User: What is the target, and where does the binder sit on it?

The target sequence is: MMNEQSSYISNISVCSSQCLNGGNCTGPDICNCTSSCKGSQCEICAASTDNKALDPNRHHFESYFHANFLNGNGVSNLVAYMNFPKGHHLYGTLIVTLTGGYNWQPTHGILSKRFHVIYHATQGLVAQITEIADSSGLLPSQWKIGDLDGSSLRIPIYHLVATGNILIVKLEATTIHENYPSHDITISDPVVARNT

The starting 85-residue minibinder is: MKLKVEVKETEGGALNIAVRADDNKFYFGLPDEALDPDDSEEEKLKKLIKFAIKHIKLLLKGKGYSEEDLERAEKEILKVAEEKL

Advisor: The target is an EGF-like domain-containing protein from Rotaria magnacalcarata, or possibly one domain of it. The site centres on a target strand spanning Q123 to I129, flanked by charged residues including K86, D147, D149 and R154. The binder's third strand pairs with it through backbone hydrogen bonds. All structures and binding outcomes here are computed rather than measured.

User: With the best design so far as the reference at each step, would G13D with F51Y make the binder better?

Advisor: Probably not; it looks far worse in the predictions. Binder G13, in the second strand, only grazes target R194, while F51, on the first helix, rests against target G124, L125 and V126. The variant has no reliable placement, and this step cannot separate the two substitutions.

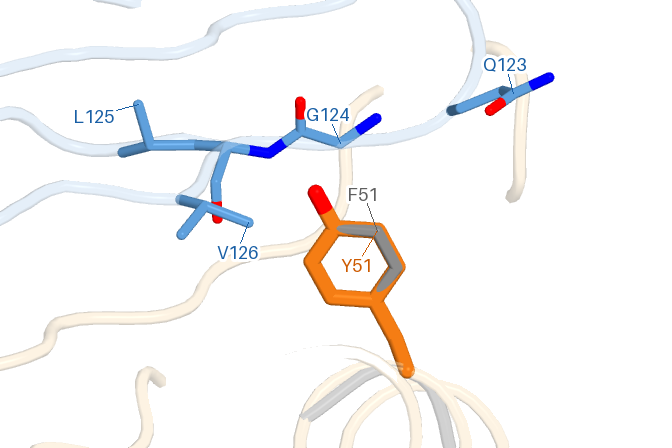
F51Y is overlaid on the reference pose, with the old side chain gray, the new orange and target Q123 to V126 blue. Here and below, any dashes link polar atoms that lie close in one sampled model; a bond that most other predictions lack is treated as absent in the text.

User: Is F51W an upgrade?

Advisor: No, a large predicted downgrade, with no dependable pose. Tryptophan remains aromatic, but its double ring may be too bulky where phenylalanine lies against the target strand.

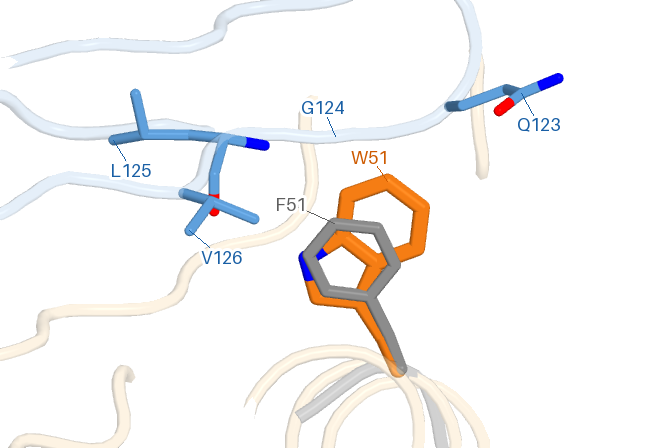
F51W is overlaid beside target Q123 to V126.

User: Should E11D with G29A be considered a gain-of-binding variant?

Advisor: No, it loses much of its predicted binding and cannot be placed reliably. Binder loop residue E11 touches target Y81 and hydrogen-bonds to Y158 and R194, while binder G29 pairs with the backbone of target L125. Aspartate may fall short, or alanine's methyl may crowd the paired strands.

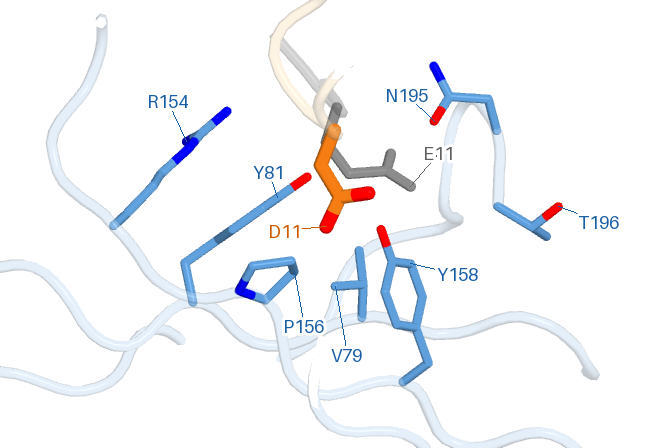
E11D is overlaid near target Y81 and Y158.

User: Does T10Y improve binding, or is it a liability?

Advisor: It's a severe liability in the model. T10, on the binder's first strand, touches and hydrogen-bonds to target D149. Tyrosine carries its hydroxyl much farther out and probably cannot copy that geometry, though the variant's pose is uncertain.

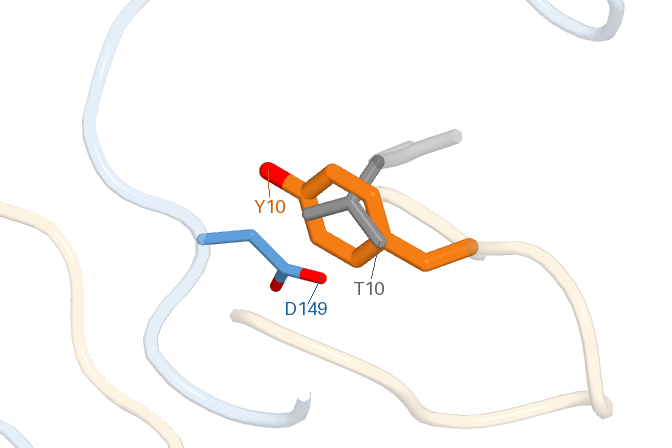
T10Y is shown beside target D149.

User: What's the binding outcome of K25L?

Advisor: No meaningful shift is predicted, so the reference stays. At this third-strand position, both residues lean on target I129 and pair with its backbone. Leucine seems to do what lysine's hydrocarbon stem already does.

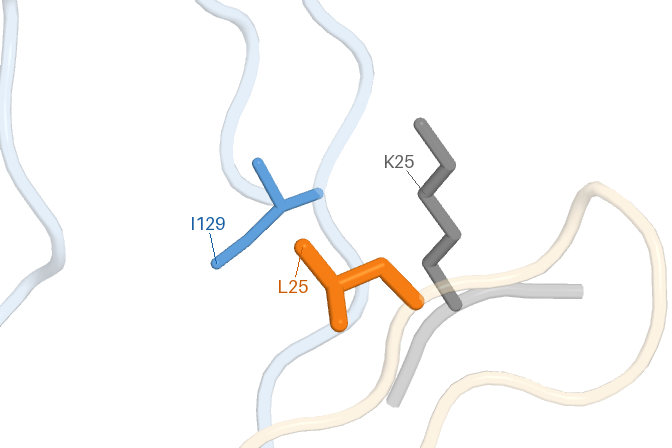
K25L is shown against target I129.

User: Does the F28M, P31F and D32Q variant bind more tightly than the reference?

Advisor: No, it is predicted to bind far less tightly. Binder strand residue F28 contacts target V126. In the following loop, P31 nestles against target Y119 and T122 to G124, and D32 forms a salt bridge with target K86 and a hydrogen bond with S151. Lost charge or altered shape could each matter, but no trustworthy pose emerges.

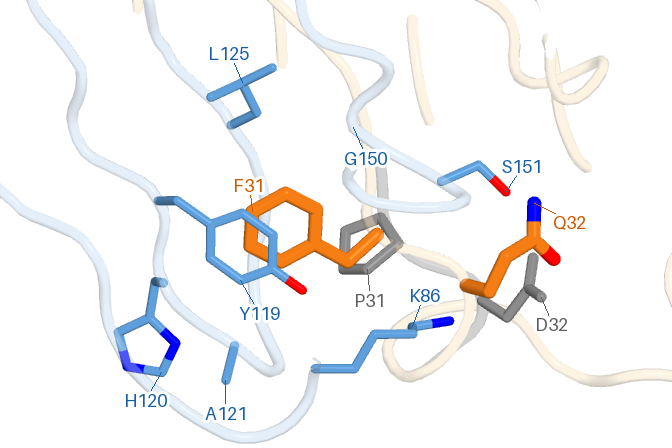
P31F and D32Q are overlaid near target K86, Y119 and S151.

User: Would F51Y alone make the binder better?

Advisor: Probably not; it looks far worse in the model even without G13D, and again lacks a reliable pose. The only addition is a hydroxyl, which may find neither room nor a polar partner against target G124 to V126.

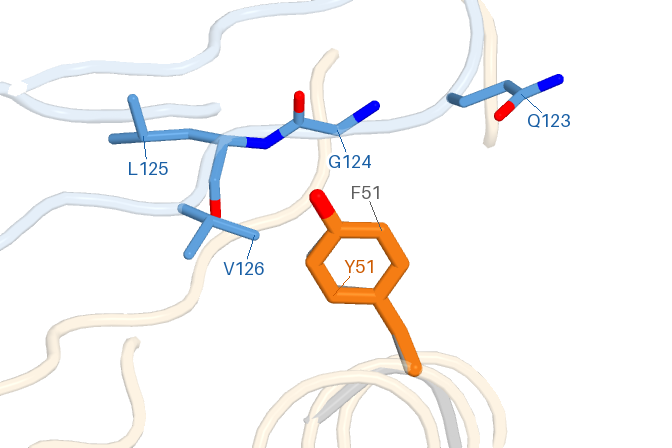
F51Y is overlaid beside target Q123 to V126.

User: Is G29V with F51V an upgrade?

Advisor: No, a steep predicted downgrade, with no clear placement. Both positions meet target L125 in the reference. Branched valine could crowd the strand pairing at binder position 29 or leave a gap at 51.

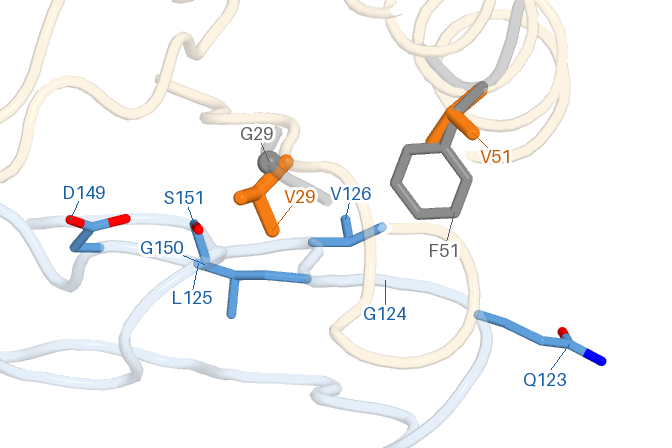
G29V and F51V are overlaid near target L125, V126 and G150.

User: Should G12S with K25M and L35F be considered a gain-of-binding variant?

Advisor: Yes, it gains predicted binding and becomes the reference. Binder loop residue G12 only brushes the target, whereas S12 hydrogen-bonds to target D149. M25 keeps lysine's contacts with target I129, and loop position 35 makes no lasting target contact either way. Binder Y27 now also reaches I129, while P31 and A34 lose target Y119 and Q123, respectively. No single substitution can take the credit.

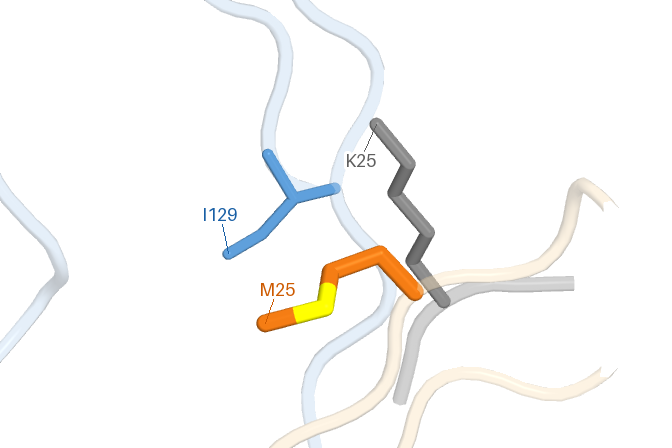
K25M is shown against target I129.

User: Does S12D improve binding, or is it a liability?

Advisor: Neither; it's predicted to be neutral, and the reference keeps serine. Aspartate trades the hydrogen bond to target D149 for one to S152 and a salt bridge with R154. It also sits near the negative D149, which may cancel the benefit.

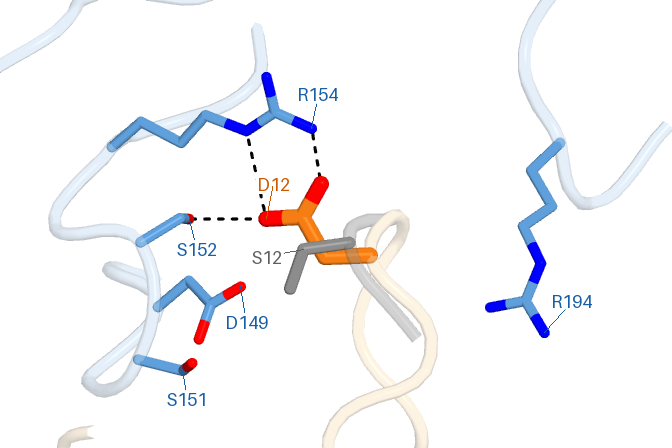
S12D is shown among target D149, S152 and R154.

User: What's the binding outcome of M25Y?

Advisor: A predicted improvement, which is carried forward. Tyrosine keeps the contacts with target I129, and also lies against target D147 and hydrogen-bonds to it. A ring with a polar tip plausibly suits this pairing of a hydrophobic and an acidic neighbour. Binder N16 also gains a hydrogen bond to the backbone of target G150.

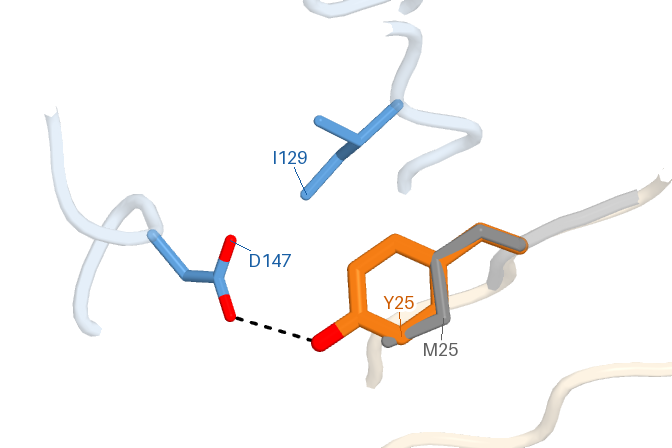
M25Y is shown with target I129 and D147.

User: Does the E11L and N24H variant bind more tightly than the reference?

Advisor: No, far less tightly in the model, with an uncertain pose. In this reference, binder E11 hydrogen-bonds to target Y81 and the R194 backbone, and third-strand N24 to target Q128. Leucine's side chain cannot hydrogen-bond and histidine has a different shape from asparagine, so either could be responsible.

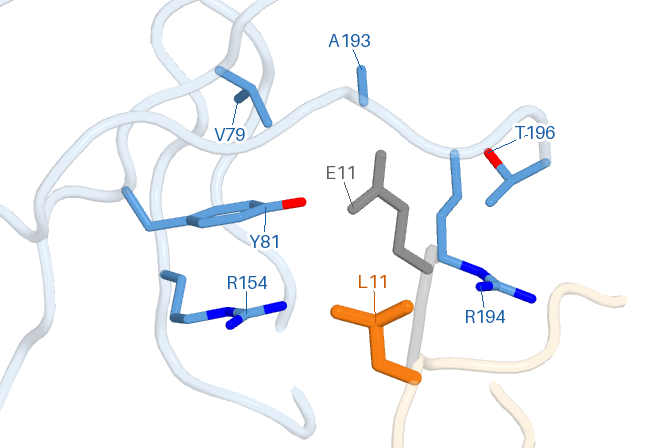
E11L is shown near target Y81, A193 and R194.

User: Would E11P, F26Q and F51L together make the binder better?

Advisor: Probably not; the prediction is far worse and offers no dependable pose. Proline removes the polar side chain of binder E11 and constrains its loop, glutamine replaces a third-strand ring resting on target Q128, and leucine offers less surface to target G124 to V126. Their effects cannot be separated.

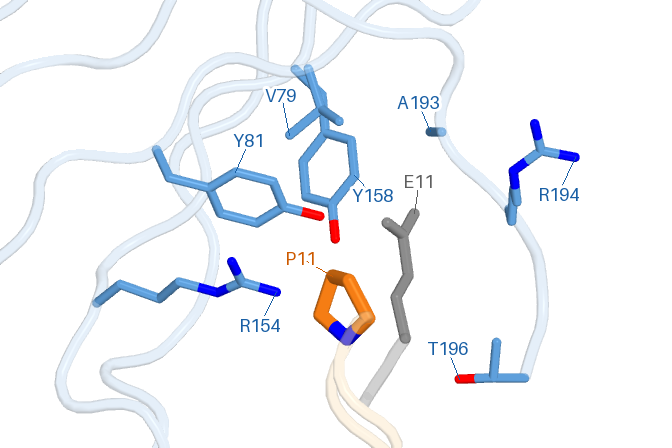
E11P is overlaid near target Y81, A193 and R194.

User: Is E9M with L30M and F51I an upgrade?

Advisor: No, a large predicted downgrade, without a reliable placement. Binder E9, in the first strand, has no persistent target contact, and loop residue L30 only skims the target. That makes losing the F51 ring a plausible cause, though it is not isolated.

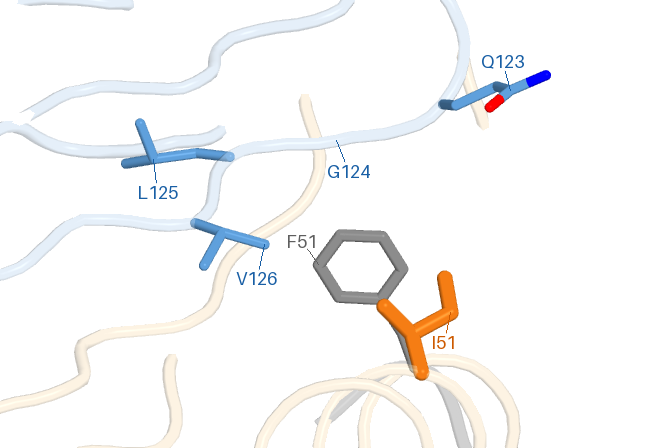
F51I is overlaid beside target Q123 to V126.

User: Should L30G be considered a gain-of-binding variant?

Advisor: No, predicted binding falls sharply and the pose becomes uncertain. Binder L30's faint contacts with target Q123, G124, G150 and S151 don't explain this. Leucine may instead steady the loop after the third strand, which glycine would loosen.

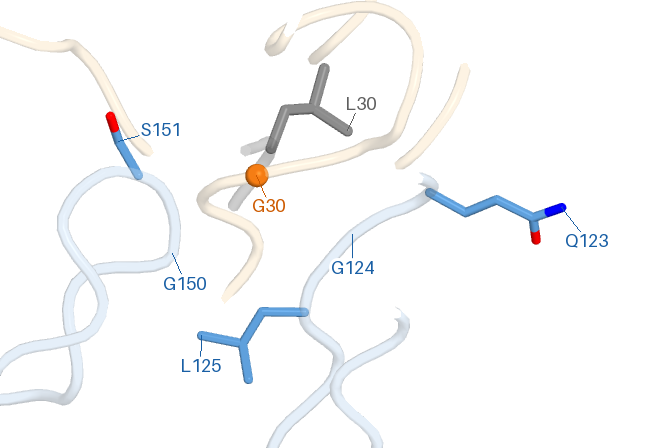
L30G is overlaid near target Q123, G124, G150 and S151.

User: Does S12D with I49A improve binding, or is it a liability?

Advisor: It improves predicted binding, and both substitutions enter the reference. Binder S12 by now only grazes target D149 and R154, whereas D12 forms a salt bridge with R154. Binder N16 gains a hydrogen bond to D149 as T10 loses its own, and E11 loses its bond to target Y81. Helix position 49 has no steady target contact before or after. Since S12D alone is neutral in an earlier reference, the gain could reflect I49A, the changed background or their combination.

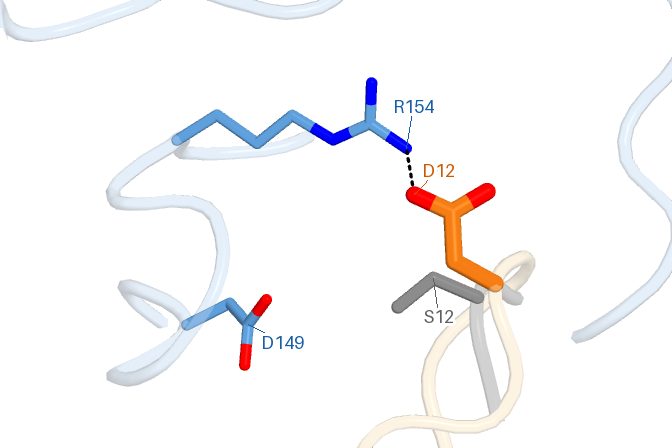
S12D is shown with target D149 and R154.

User: What's the binding outcome of G29F?

Advisor: A large predicted reduction, with no trustworthy pose. Where binder G29 pairs with target L125, there may be no room for a side chain. That also fits the alanine and valine variants, although both carry other substitutions.

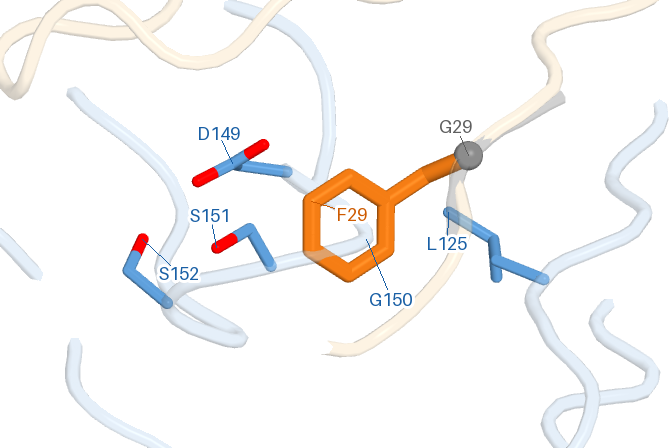
G29F is overlaid near target L125 and D149 to S152.

User: Does the V7I, Y27L and A49V variant bind more tightly than the reference?

Advisor: No, it is predicted to bind far less tightly. In the third strand, L27 keeps tyrosine's backbone pairing with target A127 and contact with I129, but no longer reaches D147. Binder P31 also loses target A121. First-strand position 7 and helix position 49 make no steady target contact, but could contribute through the binder's fold.

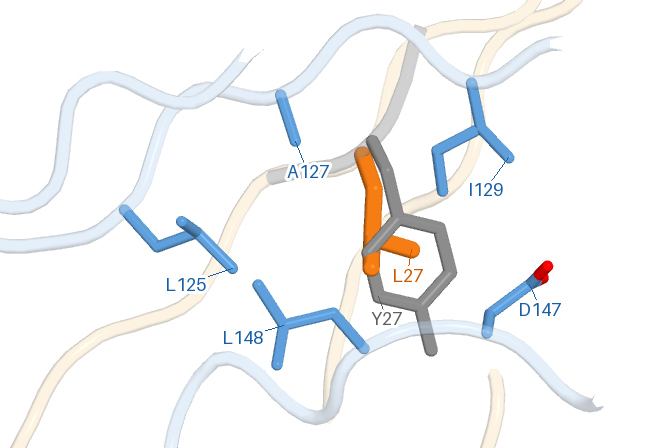
Y27L is shown with target A127, I129 and D147.

User: Which design ranks best overall?

Advisor: The one carrying G12D, K25Y, L35F and I49A, which is predicted to bind far better than the start.

Its sequence is: MKLKVEVKETEDGALNIAVRADDNYFYFGLPDEAFDPDDSEEEKLKKLAKFAIKHIKLLLKGKGYSEEDLERAEKEILKVAEEKL

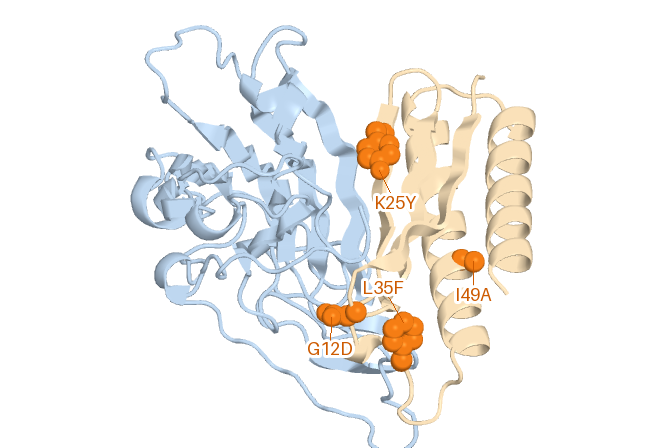
The final complex shows the target in pale blue and the binder in pale orange, with side chains that differ from the start as orange spheres.

User: What does this target want from a binder?

Advisor: The predictions favor a strand whose positions 25, 27 and 29 pair with target I129, A127 and L125. They favor glycine at 29 and a tyrosine reaching target D147 at 25, probably also at 27. Phenylalanine at 51 covers target G124 to V126, with threonine preferred at 10 and leucine at 30.

Around that core, the best model matches charges, pairing binder K8, D12 and D32 with target D147, R154 and K86, respectively. It also retains the hydrogen bonds of binder E11 and N24 and the packing of F26, F28 and P31, though none of these has an individually established benefit.

The predictions argue against a larger or more polar ring at 51, a bulky ring at 10 or 29, and glycine at 30.